# Shaping a minibinder for a bacterial protein annotated as NMDAR2C

The target, listed as an N-methyl-D-aspartate receptor NMDAR2C subunit from a Gammaproteobacteria bacterium: MNTLENRFIDLWCAYSRSPNRQLAKDVHQGLVEYYNEDWRSYHTFKHIRDTLRWLDDCKEHADDSDAIEMAIWFHDCIYVIGASDNEARSRDYFLGVSGGALDDRFRGRVAHLIMDTCHNEKPDSNDGRLIADIDLTSFGLAWEDYYSDFIDVQKECCIHKPATFESKTFYMNKLKERKTIYYSDFYLQHYEASAQHNIANHLDRITLEYQEQGTVS

The starting binder, 94 residues long: GDAAPRMFLNLMRAAPLSGVLEQAAAFIALVEDPASSEEELRRELRELIAALRENARRRAAEASGGEGERILRRVEERVEETERLFEEFLRERQ

Predicted structure:
Amino acid sequence: MNTLENRFIDLWCAYSRSPNRQLAKDVHQGLVEYYNEDWRSYHTFKHIRDTLRWLDDCKEHADDSDAIEMAIWFHDCIYVIGASDNEARSRDYFLGVSGGALDDRFRGRVAHLIMDTCHNEKPDSNDGRLIADIDLTSFGLAWEDYYSDFIDVQKECCIHKPATFESKTFYMNKLKERKTIYYSDFYLQHYEASAQHNIANHLDRITLEYQEQGTVS
Amino acid sequence: GDAAPRMFLNLMRAAPLSGVLEQAAAFIALVEDPASSEEELRRELRELIAALRENARRRAAEASGGEGERILRRVEERVEETERLFEEFLRERQ
């Protein structure tokens, strides 16, 4: 079944200066190879598939949903565990593979949107805020799906060393410093309450876990 | 043409993950610049290939069994294909 492959090929060709379906297929195959790296547990092709579905649920709120979709395809393709610049590396990969092939204005919009998935600061555009929310959808899922995604992220983060209380709670604590988890009206309406509940519940469980370990030790 | 994006894909397969991404991207940026001379492009490609080979030698030295030999062979195959695509690009540019 190559439905997602055809979706990518059609998108790539729609923004190509000279459409070439075989080049689009080769670019897609390169992405598949990255997202199928055997050490990946969360940043896999499943994450891309799920994120594309989440875009589909809200793309009427996007100014340029095609640019958001292209950014989703690339935003985690280069990933080095523990690096602070993975999004910039993924942006550079997109720019490298699209140079000479895709429309330059589109390339610029996509490159900017990839950087909006860094989550370091509030994006300055509607679409930047939307892709940032889409990328954090896991926090607002039903508890079982939220927790499953957390475990997968933890597997990746802990390939080289065990998790600590600080490493498990760091990002959730950063999100709690914000007034809201999400930026867009759609995510505030549909995901914010669940994300707040999941984070609070999970932090309580982690705190109890480490208190029990300290008591036993 | 599609020679430039194909060169980039091939270079990234030669040094997986983060080996030479910055250097490959910089080279492709030069390929995209119409002011770049053929001499400059050839010089930059030679330097990039040298970096790919050095990266491969380091990885092969750390590998065990026959994996080191496979790493070196794969890199040379990718270098040969990149050189072929580069000459195709130069023909298209003219």

The site spans two helical stretches of the target, roughly Q22 to Y34 and R89 to V97, and nearby loops, including G99 and G100. The binder meets it mainly with helices 1 and 2. Every structure and binding outcome here is a prediction, with no experiment behind it. Each round is compared with the parent sequence, the best design up to that point.

## The edge near the target's G99

What is the binding verdict on E32D? No real change is predicted. The binder's E32 lies against the target's G99 and forms a salt bridge with R107. Aspartate, one carbon shorter, keeps the bridge but loses G99, so that contact seems dispensable. The parent sequence stays.

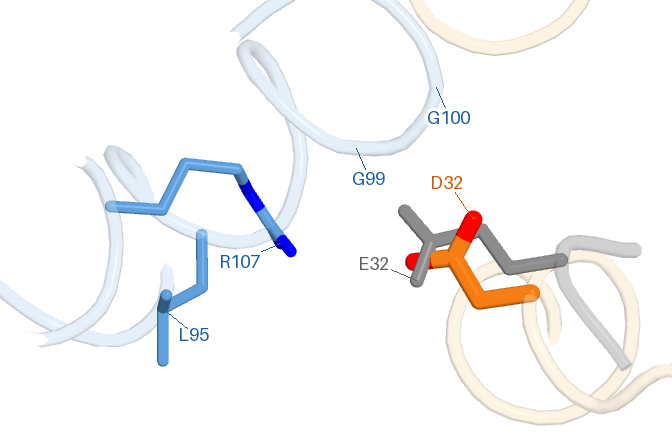
E32D near the target's G99, G100 and R107, with the old side chain gray, the new one orange and target residues blue. Each close-up shows one of several predicted models, with close polar atoms joined by dashes; the text counts only contacts that most of the models share.

Is D2E+P5F+F8N affinity-enhancing, affinity-reducing or neutral? Affinity-reducing, by prediction, so it is dropped. In helix 1, E2 loses the hydrogen bond that D2 makes to the target's N20, while F5 spreads from the target's L23 to V27 and A101. N8 trades phenylalanine's contacts with the target's Y93, G96 and V97 for a hydrogen bond to the G96 backbone. The binder shifts, and its L21 and E32 lose the target's R89 and G99, respectively. Any of these mutations could be responsible.

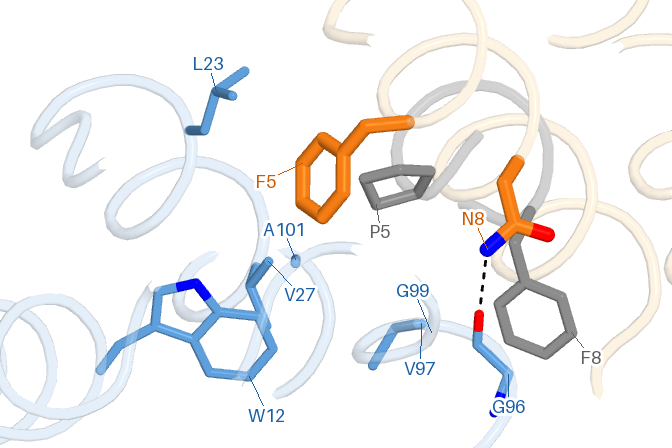
P5F and F8N with the target's L23, V27, G96, V97 and A101.

Is S18D+I28T+E32M a poorer binder than the parent sequence? No, it is modelled as equivalent, and is not kept. D18, like serine, only grazes the target's R89, and T28 settles closer to G96 than isoleucine does. M32 gives up the salt bridge to the target's R107 and lies along G99 and G100, while the binder's L17 reaches the target's Y34. Gains and losses may cancel.

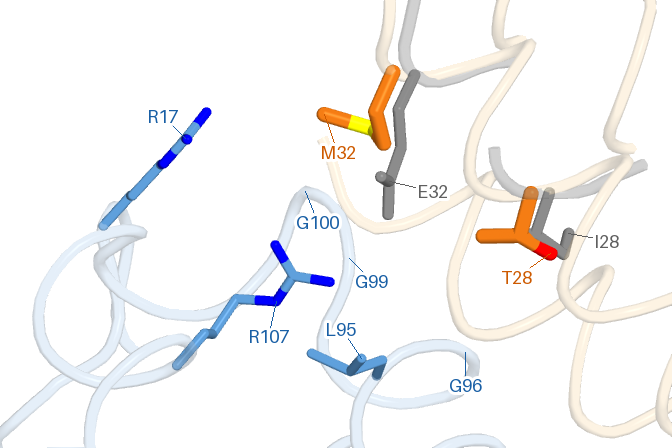
E32M and I28T with the target's G96, G99, G100 and R107.

## Helix 1 and its neighbours across the site

Would you expect R6N+L9F+E32R to help the binder engage? No, it should hinder engagement severely, and it is discarded. No reliable complex emerges, so we can reason only from the parent sequence. There, R6 pairs with the target's D26, L9 nestles against D26, V27 and V97, and E32 pairs with R107. Losing these charge pairs while enlarging a fitted side chain plausibly costs too much.

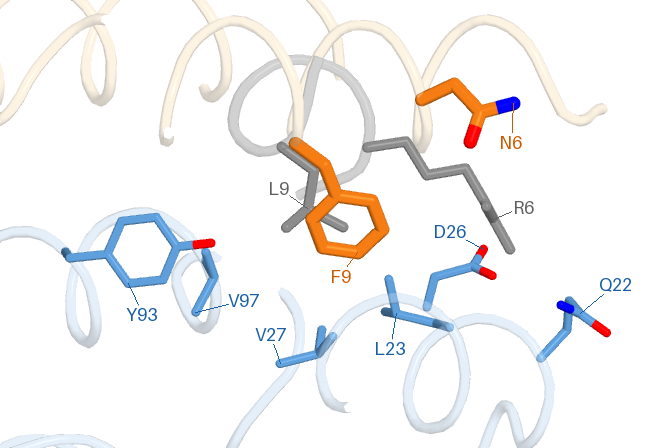
L9F and R6N with the target's L23, D26, V27 and V97.

Does P5K+F8Y+S18G favour or disfavour binding? It is predicted to disfavour binding strongly, and the parent sequence stands. The variant cannot be placed with confidence. Lysine brings a charge where proline meets the target's nonpolar L23, tyrosine adds a hydroxyl near Y93, G96 and V97, and glycine may loosen helix 1. These effects cannot be separated.

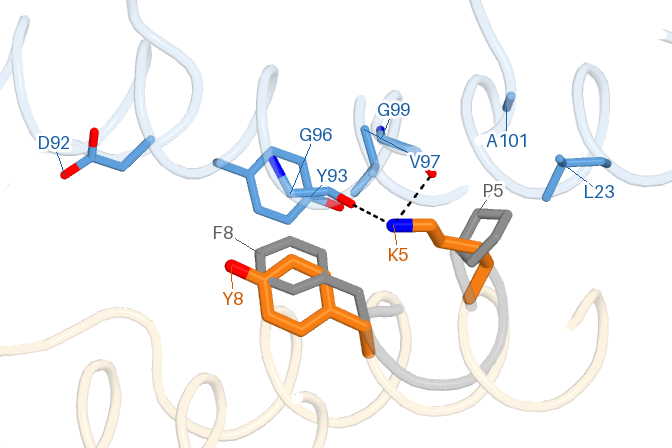
F8Y and P5K with the target's L23, Y93, G96 and V97.

What is the verdict on P5S+L21I+I28Q? Much weaker predicted binding, with no dependable binding mode, so nothing carries forward. Serine and glutamine put polar groups where the parent sequence meets the target's L23 and brushes G96. Isoleucine branches closer to the backbone than L21 does and might fit less well against the target's R89 and Y93.

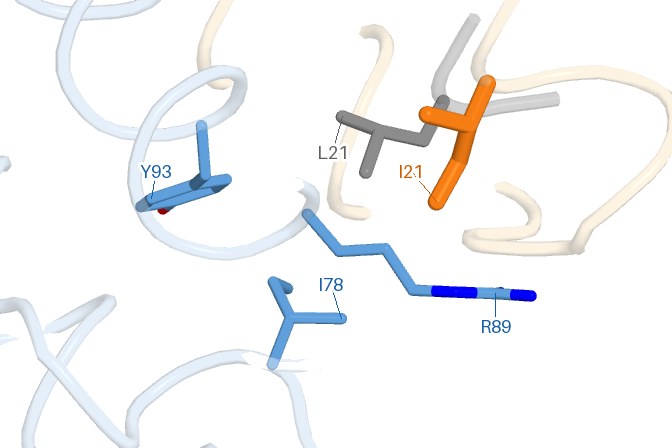
L21I, with the variant laid onto the earlier design's pose, beside the target's I78, R89 and Y93.

## Around binder positions 8 and 12

How would you classify F8N alone? Affinity-enhancing in the prediction, and it becomes the parent sequence. The ring's contacts with the target's Y93, G96 and V97 give way to a hydrogen bond with the G99 backbone. The binder's M12 now reaches G96 and V97, and its P5 moves from the target's L23 to A101. In this setting, removing the ring may let methionine settle in. The result also casts suspicion on D2E or P5F in the earlier combination.

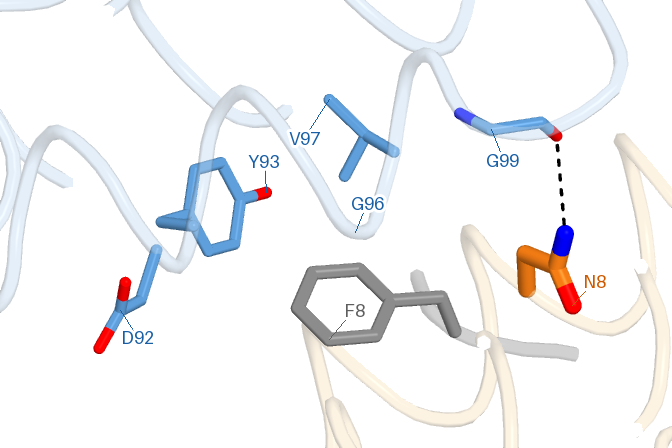
F8N with the target's Y93, G96, V97 and G99.

Is M12R a poorer binder than this parent sequence? Yes, far poorer by prediction, with no trustworthy placement, and it is rejected. Methionine lies against the target's Y93, G96 and V97, a largely nonpolar patch that suits a flexible, uncharged chain. Arginine probably forces a bulky charge into it. This time the loss belongs to a single mutation.

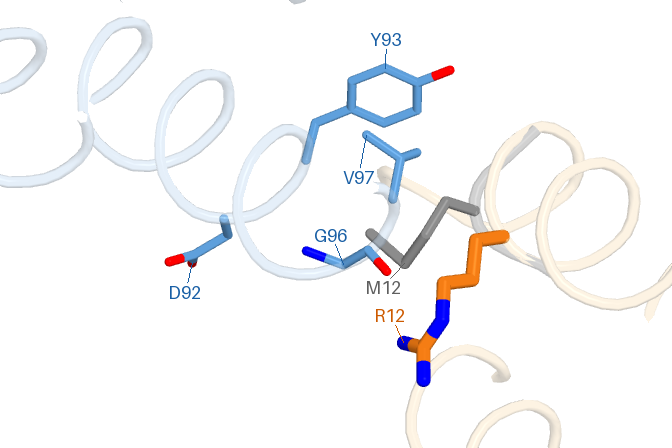
M12R with the target's D92, Y93, G96 and V97.

Would you expect N8Y+V20L+E22R to help? Yes, it should, and the variant becomes the parent sequence. Y8 replaces the hydrogen bond to the target's G99 by resting against that residue, whose lack of a side chain lets a ring approach closely. Loop position 20 makes no lasting contact as valine or leucine. In helix 2, R22 comes just within reach of the target's acidic D92, which glutamate would tend to repel. The credit cannot be divided.

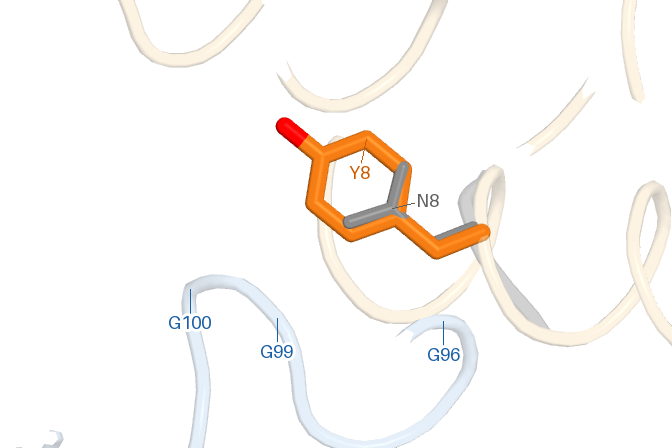
N8Y with the target's G96, G99 and G100.

Does P5K+M12I+S18D favour binding or disfavour it? It heavily disfavours modelled binding, yields no credible complex and is set aside. The mutations replace P5 against the target's A101, M12 against Y93, G96 and V97, and S18 against R89. Shorter, branched isoleucine may lack methionine's reach, but P5K also appears in an earlier failure and is equally suspect.

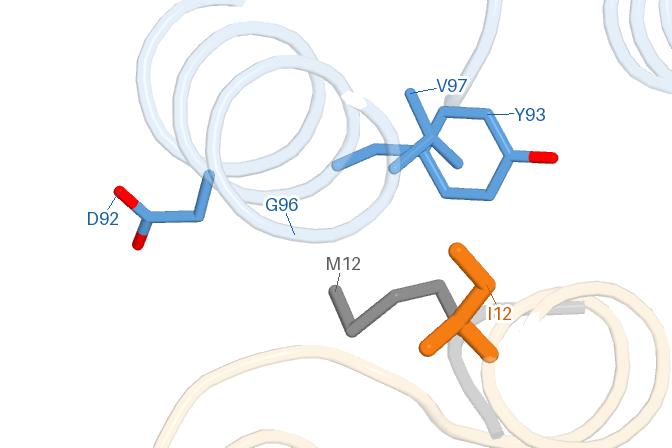
M12I with the target's D92, Y93, G96 and V97.

## From the target's Y34 to its glycines

What is the binding verdict on P16A+I28T+E80R? Much stronger predicted binding, making this the parent sequence. P16 skims the target's I78 and R89, whereas A16 skims Y34 and I78. T28 stays against the target's G96, and position 80, in helix 4, has no stable contact before or after.

More changes nearby. The binder's R13 gains a hydrogen bond to the target's Y34, A25 meets D92, and E32 meets G100, although D2 loses its bond to N20 and R13 leaves G30. Removing proline may relax the end of helix 1, and smaller threonine may let helix 2 sit closer, but this round isolates neither.

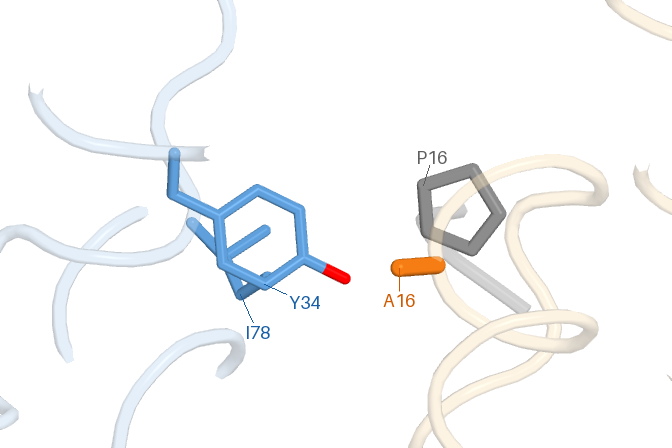
P16A with the target's Y34 and I78.

Is Y8F affinity-enhancing, affinity-reducing or neutral? Neutral, as computed, so Y8 stays. Either ring lies against the target's G99, and the binder's E32 gains a hydrogen bond to the G100 backbone without evident benefit. The hydroxyl seems unnecessary. Notice that phenylalanine, outdone by asparagine earlier, serves well now that the surrounding sequence has changed.

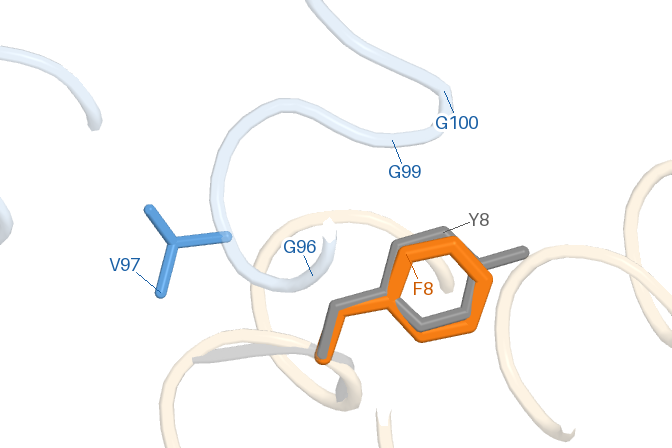
Y8F with the target's G96, V97, G99 and G100.

Is P5S+Y8L+A16Y a poorer binder? Yes, it is predicted to be much poorer, and is dropped. S5 keeps proline's contact with the target's L23 and adds a hydrogen bond to the G100 backbone, while L8 still meets G99. Y16 presses on the target's Y34 and I78, which alanine only skims, and hydrogen-bonds to E37. The binder's E32 loses the target's G100 but pairs with R107, and its D2 regains N20. These mostly attractive contacts do not explain the decline.

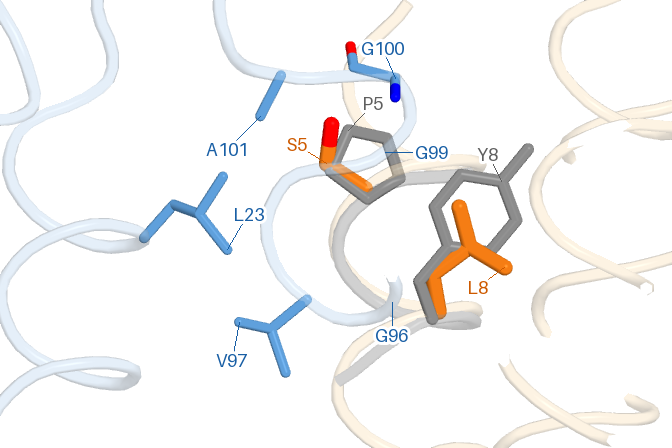
P5S and Y8L with the target's L23, G99, G100 and A101.

## The salt bridges and helix 2

Would you expect R6Q+R13N+E32F to help engagement? No, it should hinder it greatly, and the parent sequence remains. Q6 turns the salt bridge with the target's D26 into a neutral hydrogen bond. N13 hydrogen-bonds to the target's Y34 and Y93, but gives up arginine's bridge to E33 and its snug fit against those rings. F32 covers the target's G99 and G100 but loses glutamate's current partner, R17. The charge pairs probably matter collectively, though their shares are unknown.

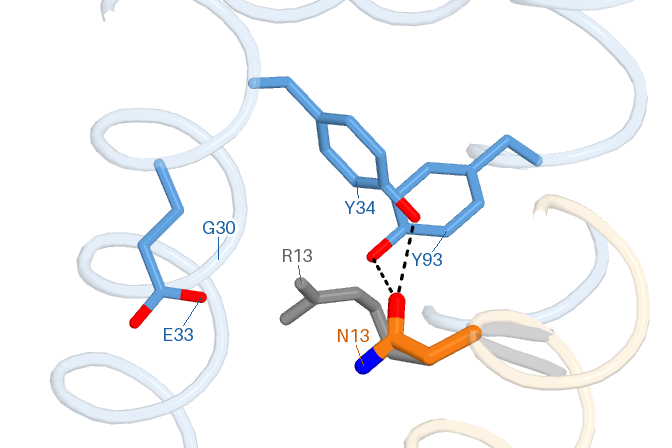
R13N with the target's G30, E33, Y34 and Y93.

Does M12R+L21A+A25F favour or disfavour binding? It sharply disfavours predicted binding, leaves the binder's placement uncertain and is not kept. M12R, already damaging alone, could account for this. Alanine would also strip away L21's contacts with the target's I78, R89 and Y93, and phenylalanine could crowd D92 where A25 fits, but neither is tested separately.

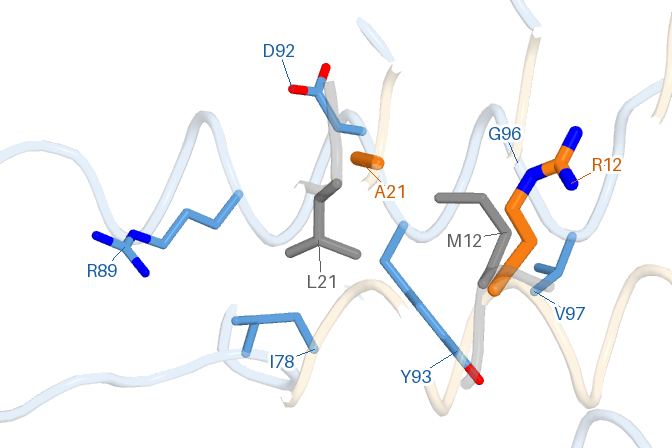
M12R and L21A with the target's I78, R89, Y93, G96 and V97.

What is the verdict on T28I? Weaker predicted binding, so T28 stays. Both residues touch the target's G96, but with isoleucine the binder's A25 loses the target's D92. The larger side chain may hold helix 2 away. Threonine thus helps in this background, although it brings no net gain in the earlier S18D+I28T+E32M.

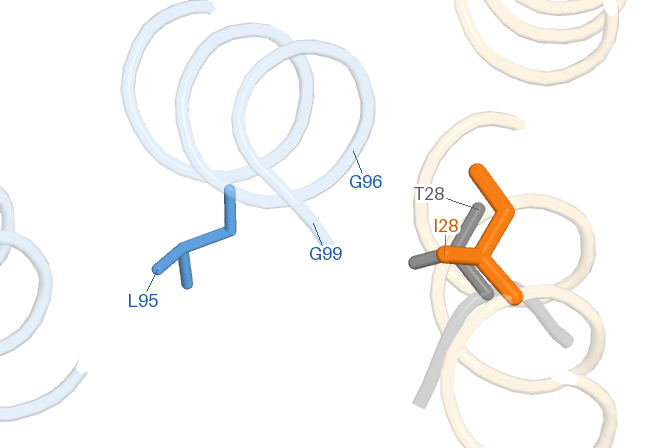
T28I with the target's L95, G96 and G99.

## What this target wants from a binder

The best design carries F8Y+P16A+V20L+E22R+I28T+E80R. It has a confidently modelled interface and is predicted to bind far better than the start.

Its sequence: GDAAPRMYLNLMRAAALSGLLRQAAAFTALVEDPASSEEELRRELRELIAALRENARRRAAEASGGEGERILRRVEERVRETERLFEEFLRERQ

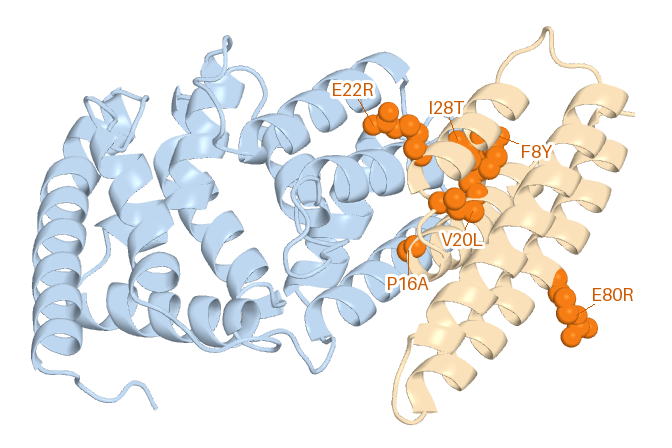
The whole final complex, with the target pale blue, the binder pale orange and side chains that differ from the start as orange spheres.

The predictions favour a nonpolar centre, with the binder's M12 against the target's Y93, G96 and V97. The binder's L21 meets the target's I78, R89 and Y93, its L9 meets D26, and its P5 meets L23, though these positions change only in combinations. At position 8, tyrosine and phenylalanine serve equally against the target's G99. Along helix 2, the predictions favour compact threonine at 28, with A25 close to the target's D92.

Around this centre, they favour complementary charges: the binder's R6 with the target's D26, R13 with E33 (and a hydrogen bond to Y34), and R22 with D92. The binder's E32 pairs with the target's R17, but that position tolerates substitution early on. Some like charges remain, with the binder's R22 near the target's R91 and its R59 near R89.

The predictions argue most directly against arginine at 12 and isoleucine in place of T28. More tentatively, they warn against replacing P5, neutralizing the salt bridges together, or assuming that extra contacts mean a better design.